# Substitutions in a nanobody against a KTSC domain-containing protein

The target was a KTSC domain-containing protein from Comamonadaceae.

Target sequence: MHYDKSLHRDHVKSEAVRSIGYDEREWVLQVRFNNGKLYNYFRVPPHEFHALRGAESIGAYLNREIKPYYEYEEAETEASGG

Starting nanobody, numbered sequentially along the chain: QVQLVESGGGLVQPGGSLRLSCAASGFTSGFIIMGWYRQAPGKQRELVARFDSYGYIYYADSVKGRFTISGDNAKNTVYLQMNSLKPEDTAVYYCNAIERDSATGRPGPEYWGQGTQVTVSS

In silico complex, binder last:
């Protein structure tokens, strides 16, 4: 799976996560980490994104509920526009 | 085995209406997603409308306000009401569904119907 768009992302308060964005058409969750890395998570349905967005700890939710269950790839730090 | 069967396609004049149906059978878990895609000759398949089991609904911009997706849990059926049809809506319409993975509750196998032709022409 591959996704080369740079989404609009909202900044969040988290030790690990800088910002999160979501493409509801393609079901892609895009996460910018505080270390500067950018990741795409695939086949993430809207209710999972909203659960992540509303979690008390976005970083903990991501590690517990997203990373083990969804395919993902690291995106280029300067992803091409879309 | 899972089957998705579309019906309700046909020939209609511009400004007309059609209602597509997609009946699901043979599944063992419920569906997390049911939706409609379309493909016109020489074009890529595009998402038209999608409905998830938590009530989130997506519409493509080109159909917002004209098309309505709905479901009937008692019949395991999803519908697409298409109003104010235009020639650019001409395509084969495919039902699509993603079964819930019973072990994780996350998206499982994806299924497609055979397609139903919608033609909008004067």
């Amino acid at each position: 799976m591959h996704y080369d768009k740079s989404l609009h992302r909202d900044h969040v308060k988290s030790e690990a996560v800088r910002s999160i964005g979501y493409d509801e058409r393609e079901w892609v969750l895009q996460v910018r980490f505080n270390n500067g890395k950018l990741y795409n998570y695939f086949r993430v349905p809207p209710h999972e994104f909203h659960a992540l967005r509303g979690a008390e700890s976005i970083g903990a939710y991501l590690n517990r509920e997203i990373k083990p269950y969804y395919e993902y790839e690291e995106a280029e730090t300067e992803a091409s526009g879309g | 085995q899972v089957q998705l069967v579309e019906s309700g396609g046909g020939l209609v004049q511009p400004g007309g209406s059609l209602r597509l149906s997609c009946a699901a059978s043979g599944f063992t878990s419920g569906f997390i997603i049911m939706g409609w895609y379309r493909q016109a000759p020489g074009k890529q398949r595009e998402l038209v409308a999608r409905f998830d089991s938590y009530g989130y609904i997506y519409y493509a911009d080109s159909v917002k306000g004209r098309f309505t997706i709905s479901g009937d849990n008692a019949k395991n059926t999803v519908y697409l009401q298409m109003n104010s049809l235009k020639p650019e809506d001409t395509a084969v319409y495919y039902c699509n569904a993603i079964e819930r993975d019973s072990a994780t509750g996350r998206p499982g196998p994806e299924y497609w119907g055979q397609g139903t032709q919608v033609t909008v022409s004067s």

Every structure and outcome here was computed; none was measured.

Variant 1. Combining p.Arg50Asn in CDR2 with p.Gly108Tyr in CDR3 was predicted to be strongly deleterious relative to the starting design, which remained the baseline. Arg50 had hydrogen-bonded to the backbone of target Arg25 and rested against target Trp27, while the Gly108 backbone had bonded to target Arg43. No reliable binding mode emerged; asparagine's short reach or tyrosine's bulk could have been responsible.

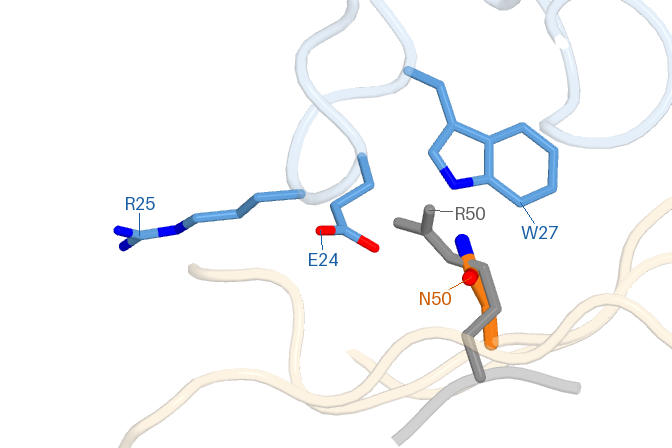
The p.Arg50Asn substitution near target Glu24, Arg25 and Trp27, with the old side chain gray, the new one orange and target residues blue. Here and below, any dashes link polar atoms that lie close in one sampled model; some don't hold up in repeat predictions, and the text doesn't count them.

Variant 2. The pair p.Ile32Arg (CDR1) and p.Tyr54Arg (CDR2) was predicted to be highly deleterious. Ile32 had grazed target Pro45 and His47, and Tyr54 had lain against that histidine. The complex could not be modelled with confidence, perhaps because long, positive side chains suited these ring surfaces poorly.

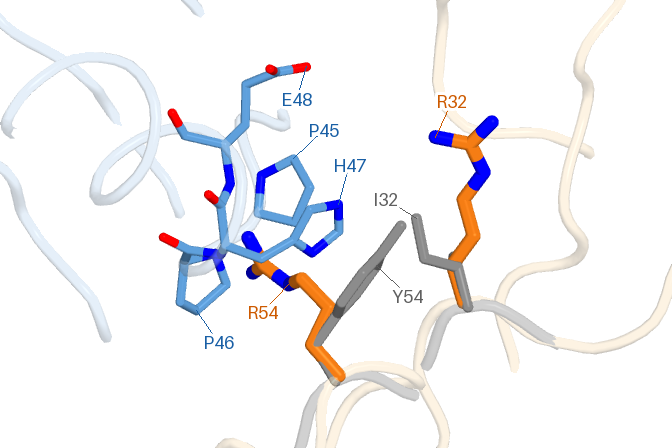
Substitutions p.Ile32Arg and p.Tyr54Arg, overlaid on the baseline pose, near target Pro45, His47 and Glu48.

Variant 3. On its own, p.Ile32Val was predicted to be neutral and was not adopted. Valine packed against target Pro45, and binder Asp52 gained a hydrogen bond to the backbone of target His47. A slightly smaller hydrophobic residue apparently served equally well.

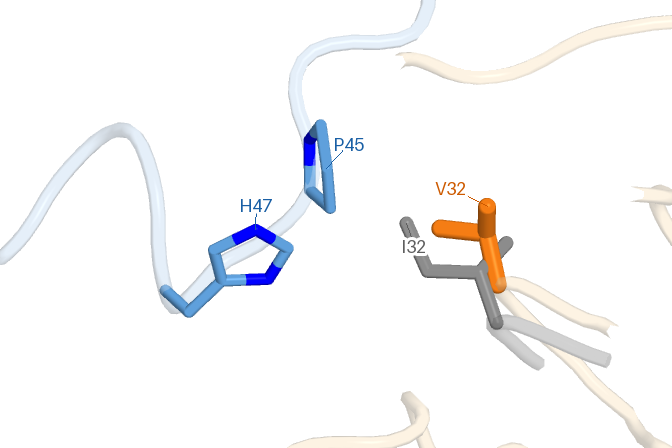
The p.Ile32Val substitution beside target Pro45 and His47.

Variant 4. Together, p.Asp52Glu (CDR2) and p.Gly105Arg (CDR3) were predicted to be beneficial, and this became the baseline. Asp52 had scarcely reached target Pro46 and His47, at the start of a helix. Glutamate, one methylene longer, packed against both and hydrogen-bonded to the histidine's backbone and side chain. Position 105 had no persistent target contact before or after, so the added reach at 52 was the likelier cause, although neither substitution was tested alone.

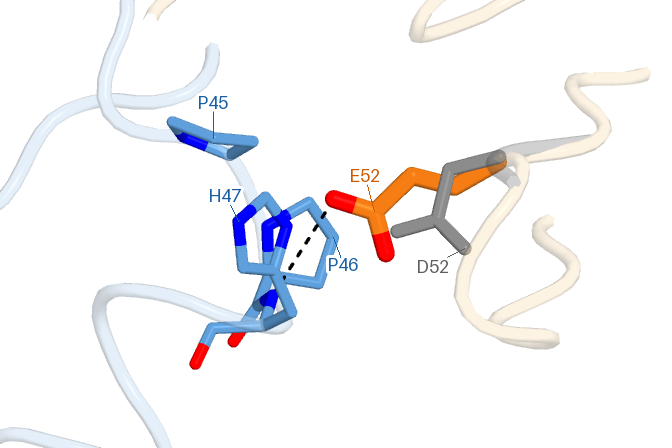
The p.Asp52Glu substitution beside target Pro45, Pro46 and His47.

Variant 5. A strongly deleterious effect was predicted for p.Tyr56Pro in CDR2. The tyrosine had covered target Pro46, His47 and His50 along the helix, and its replacement left the nanobody's placement uncertain. Proline probably could not cover that surface and may also have distorted the loop.

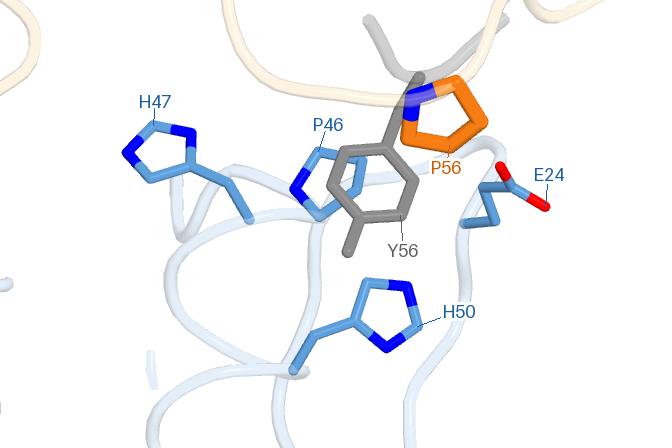
The p.Tyr56Pro substitution near target Pro46, His47 and His50.

Variant 6. Pairing p.Arg50Leu with p.Tyr54Arg was predicted to be markedly deleterious, and no dependable complex resulted. In this baseline, Arg50 bonded to the backbone of target Glu24 and Arg25, which a leucine side chain cannot do. However, the loss of Tyr54's ring beside target His47, shared with variant 2, could equally have explained the result.

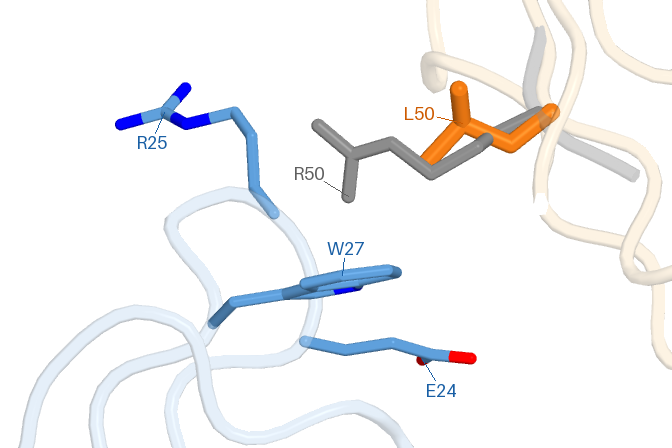
The p.Arg50Leu substitution, overlaid on the baseline pose, near target Glu24, Arg25 and Trp27.

Variant 7. With p.Tyr58Phe (CDR2) and p.Thr104Ser (CDR3), the predicted effect was neutral, and the baseline stood. Phenylalanine preserved the packing against target Glu24 and Arg25, suggesting that the hydroxyl was dispensable. Serine gave up threonine's contact with target Tyr69. Binder Arg106 lost its salt bridge to target Glu48 and its backbone bond to target Glu65, while binder Arg105 gained packing and a hydrogen bond with target His47, possibly compensating.

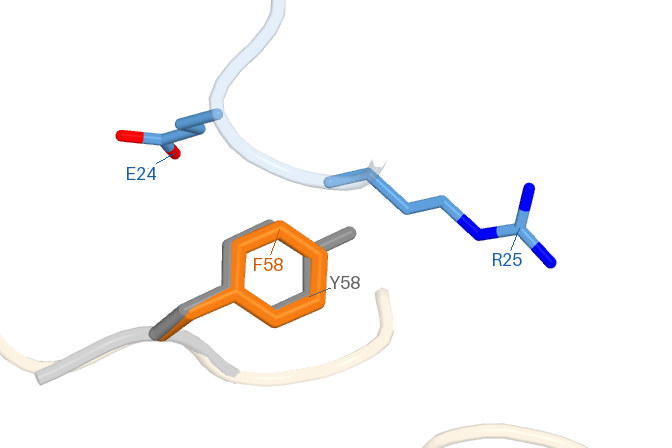
The p.Tyr58Phe substitution beside target Glu24 and Arg25.

Variant 8. The CDR1 substitution p.Ile33Met was predicted to be strongly beneficial and was carried into the baseline. Both residues packed against target Trp27, on a strand, but with methionine present, binder Ile32 also met that tryptophan. The flexible, unbranched side chain may have fitted the indole better and let its neighbour move in.

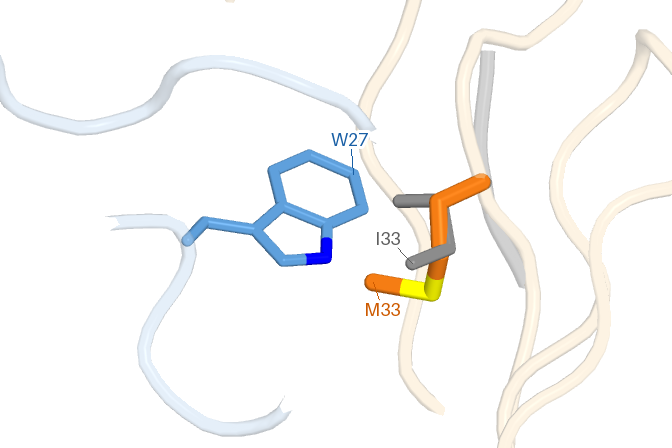
The p.Ile33Met substitution against target Trp27.

Variant 9. Reverting with p.Met33Ile while adding p.Arg50Tyr was predicted to be neutral, so Met33 and Arg50 stayed. Ile33 still touched target Trp27, but binder Ile32 no longer did. Tyr50 kept the bond to the target's Glu24 backbone, lost that to Arg25, bonded to Trp27 and packed against Trp27 and Pro46. Framework Leu47 of the binder also met target Arg25. Since the reversion undid a large gain, tyrosine probably made up the difference.

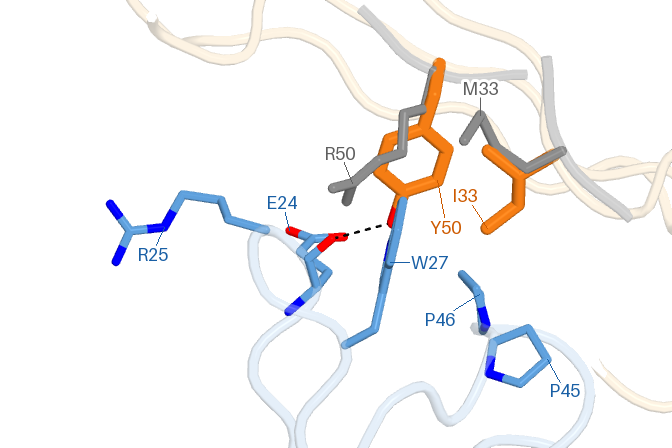
Substitutions p.Met33Ile and p.Arg50Tyr near target Glu24, Arg25, Trp27 and Pro46.

Variant 10. Introducing p.Tyr56Phe with p.Ile98His (CDR3) was predicted to be severely deleterious. Phe56 retained the contacts with target Pro46, His47 and His50, whereas His98 abandoned isoleucine's packing on target Trp27 and only brushed target Arg43. Binder Ile32 shifted from target Trp27 and Pro45 to His47, and binder Pro107 lost target Tyr70. Disrupted hydrophobic packing around the tryptophan seemed the likelier cause, though a role for the missing hydroxyl was not excluded.

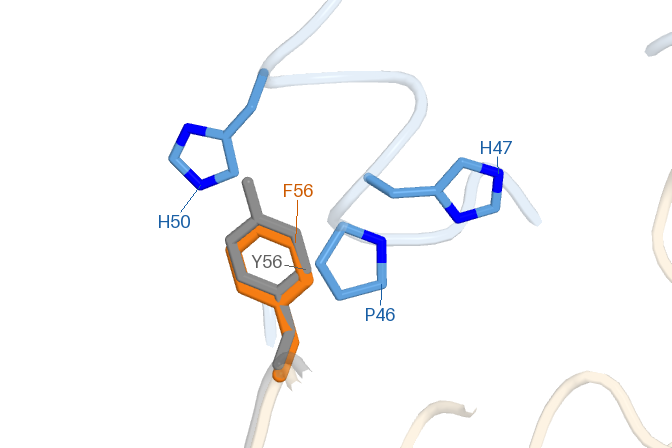
The p.Tyr56Phe substitution beside target Pro46, His47 and His50.

Variant 11. The combination of p.Tyr56Leu and p.Pro107Glu (CDR3) was predicted to be strongly deleterious, with no convincing docked arrangement. Leucine removed the ring from the target helix, and glutamate put a charge where proline had nestled against target Pro45 and Tyr70. Either might have sufficed.

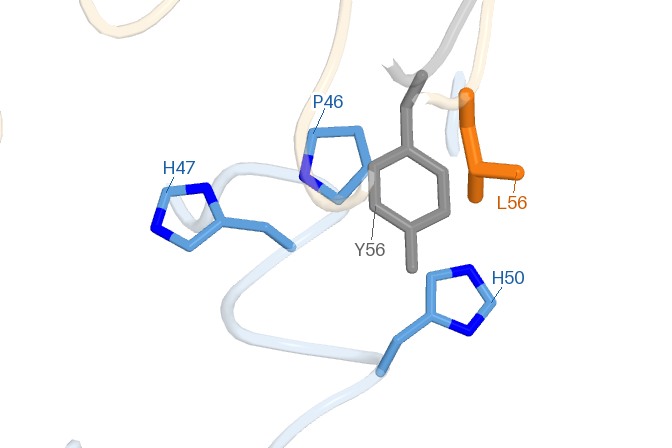
The p.Tyr56Leu substitution, overlaid on the baseline pose, near target Pro46, His47 and His50.

Variant 12. Alone, p.Tyr58Gln was predicted to be highly deleterious. Tyrosine had packed against target Glu24 and Arg25, but glutamine made only glancing contact. Given that phenylalanine had been tolerated, this loop appeared to need a flat aromatic face more than a polar group.

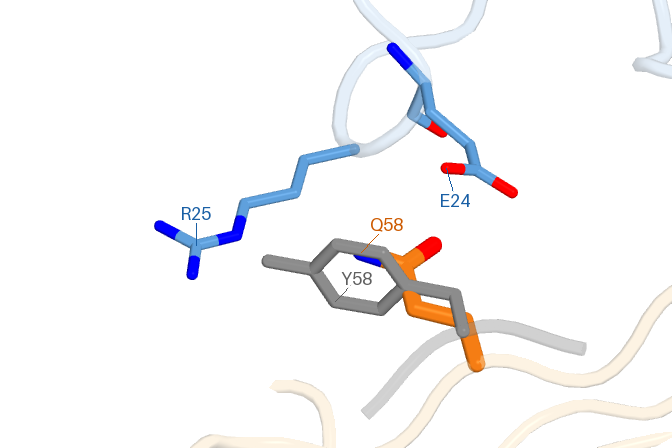
The p.Tyr58Gln substitution beside target Glu24 and Arg25.

Variant 13. A neutral effect was predicted for p.Glu52Gln, and glutamate was retained. Glutamine lost the contacts with target Pro45 and His47, kept Pro46, and instead packed against and hydrogen-bonded to target Trp27. Length and hydrogen-bonding ability therefore seemed to matter more than charge or a particular partner.

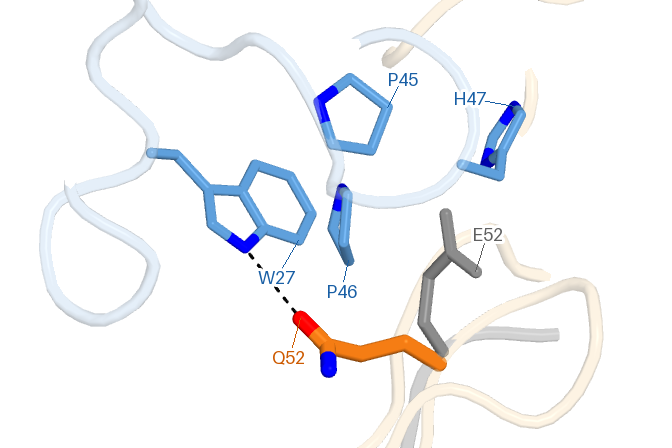
The p.Glu52Gln substitution among target Trp27, Pro45, Pro46 and His47.

Variant 14. Making p.Tyr54Asp and p.Tyr58Trp together was predicted to be markedly deleterious. Trp58 still lay against target Glu24 and Arg25, and binder Tyr56 gained a bond to Glu24. But Asp54 hardly reached target His47, and binder Glu52 lost its packing and hydrogen bonds there. Exposing that histidine plausibly contributed, although the substitutions were not separated.

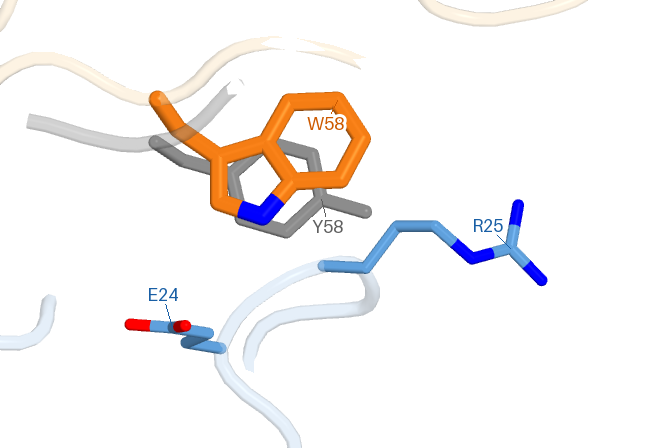
The p.Tyr58Trp substitution beside target Glu24 and Arg25.

Variant 15. For p.Tyr56Gln with p.Tyr58Lys, the prediction was strongly deleterious, and the binding mode was unresolved. Flexible polar chains replaced the rings that had covered the target's helix and its Glu24–Arg25 loop, probably sacrificing packing at both sites.

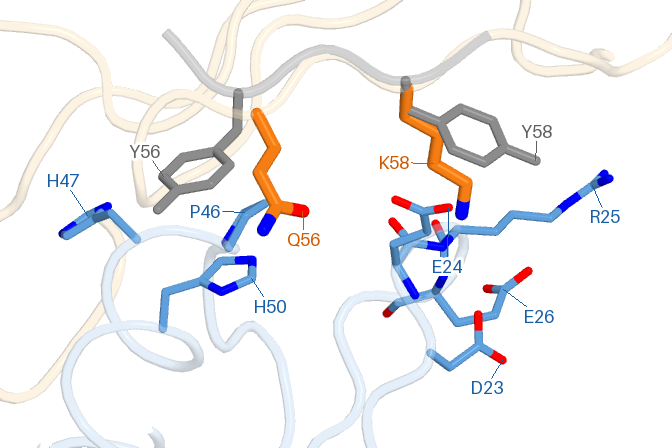
Substitutions p.Tyr56Gln and p.Tyr58Lys, overlaid on the baseline pose, near target Glu24, Arg25, Pro46, His47 and His50.

Variant 16. When p.Tyr58Trp accompanied p.Pro107Ala, the result was predicted to be deleterious. Tryptophan again maintained contact with target Glu24 and Arg25, while alanine lost proline's packing against target Pro45 and Tyr70 and merely skimmed Arg43. That loss offered an explanation, but tryptophan's bulk may also have carried a cost.

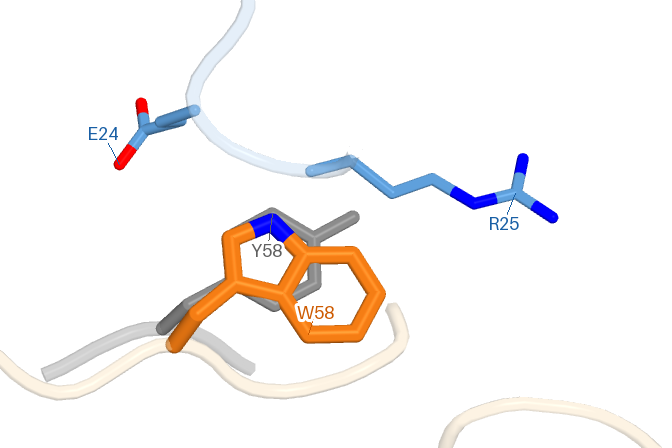
The p.Tyr58Trp substitution against target Glu24 and Arg25.

Variant 17. Substitutions p.Tyr58Arg and p.Thr104Ser were jointly predicted to be severely deleterious, yielding no trustworthy complex. Ser104 had been tolerated in variant 7 despite losing target Tyr69, so suspicion fell on Arg58, which removed the ring and placed a positive charge near target Arg25.

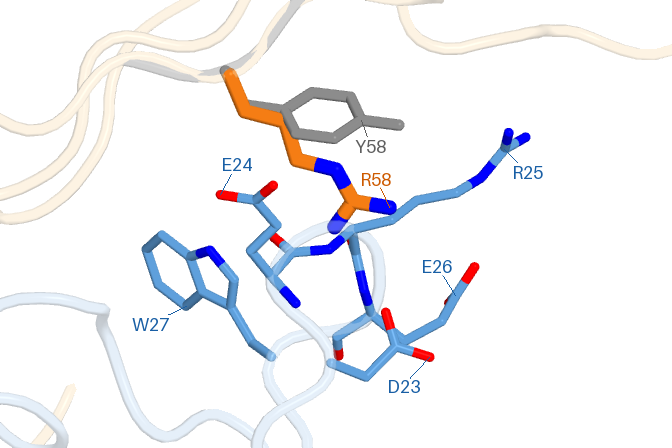
The p.Tyr58Arg substitution, overlaid on the baseline pose, near target Glu24, Arg25 and Trp27.

The best design was variant 8, carrying p.Ile33Met, p.Asp52Glu and p.Gly105Arg. It was predicted to be far better than the starting nanobody, with a confidently modelled interface.

Final sequence: QVQLVESGGGLVQPGGSLRLSCAASGFTSGFIMMGWYRQAPGKQRELVARFESYGYIYYADSVKGRFTISGDNAKNTVYLQMNSLKPEDTAVYYCNAIERDSATRRPGPEYWGQGTQVTVSS

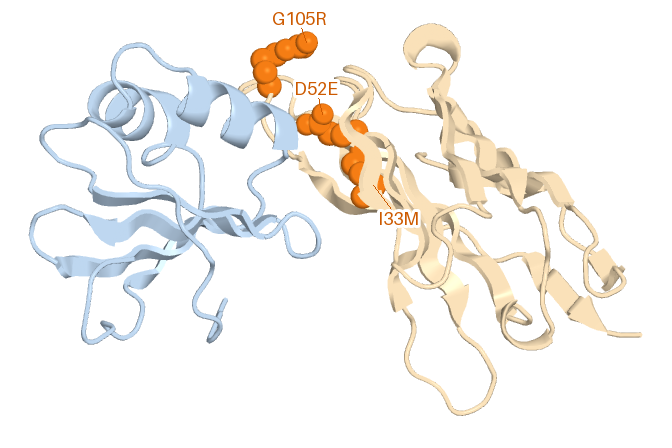
The final complex, with the target pale blue, the binder pale orange and side chains differing from the start shown as orange spheres.

The predictions favored hydrophobic packing around target Trp27, supplied by binder Ile32, Met33 and Ile98, with a long hydrogen-bond donor, arginine or tyrosine, at binder position 50. Against the target helix at Pro46, His47 and His50, they favored keeping binder Tyr54 and Tyr56, with glutamate or glutamine at 52. Target Glu24 and Arg25 were best served by tyrosine or phenylalanine at binder position 58.

In CDR3, the favored design kept Pro107 against target Pro45 and Tyr70, and the Gly108 backbone bonded to target Arg43. Binder Arg106 formed salt bridges with target Glu48 and Glu65, but was never substituted, so its importance remained untested.

The clearest changes to avoid were proline at binder position 56 and glutamine at 58. The predictions also disfavored, though only in paired substitutions, charged residues at 32, 54, 58 or 107, asparagine or leucine at 50, leucine or glutamine at 56, histidine at 98, alanine at 107 and tyrosine at 108.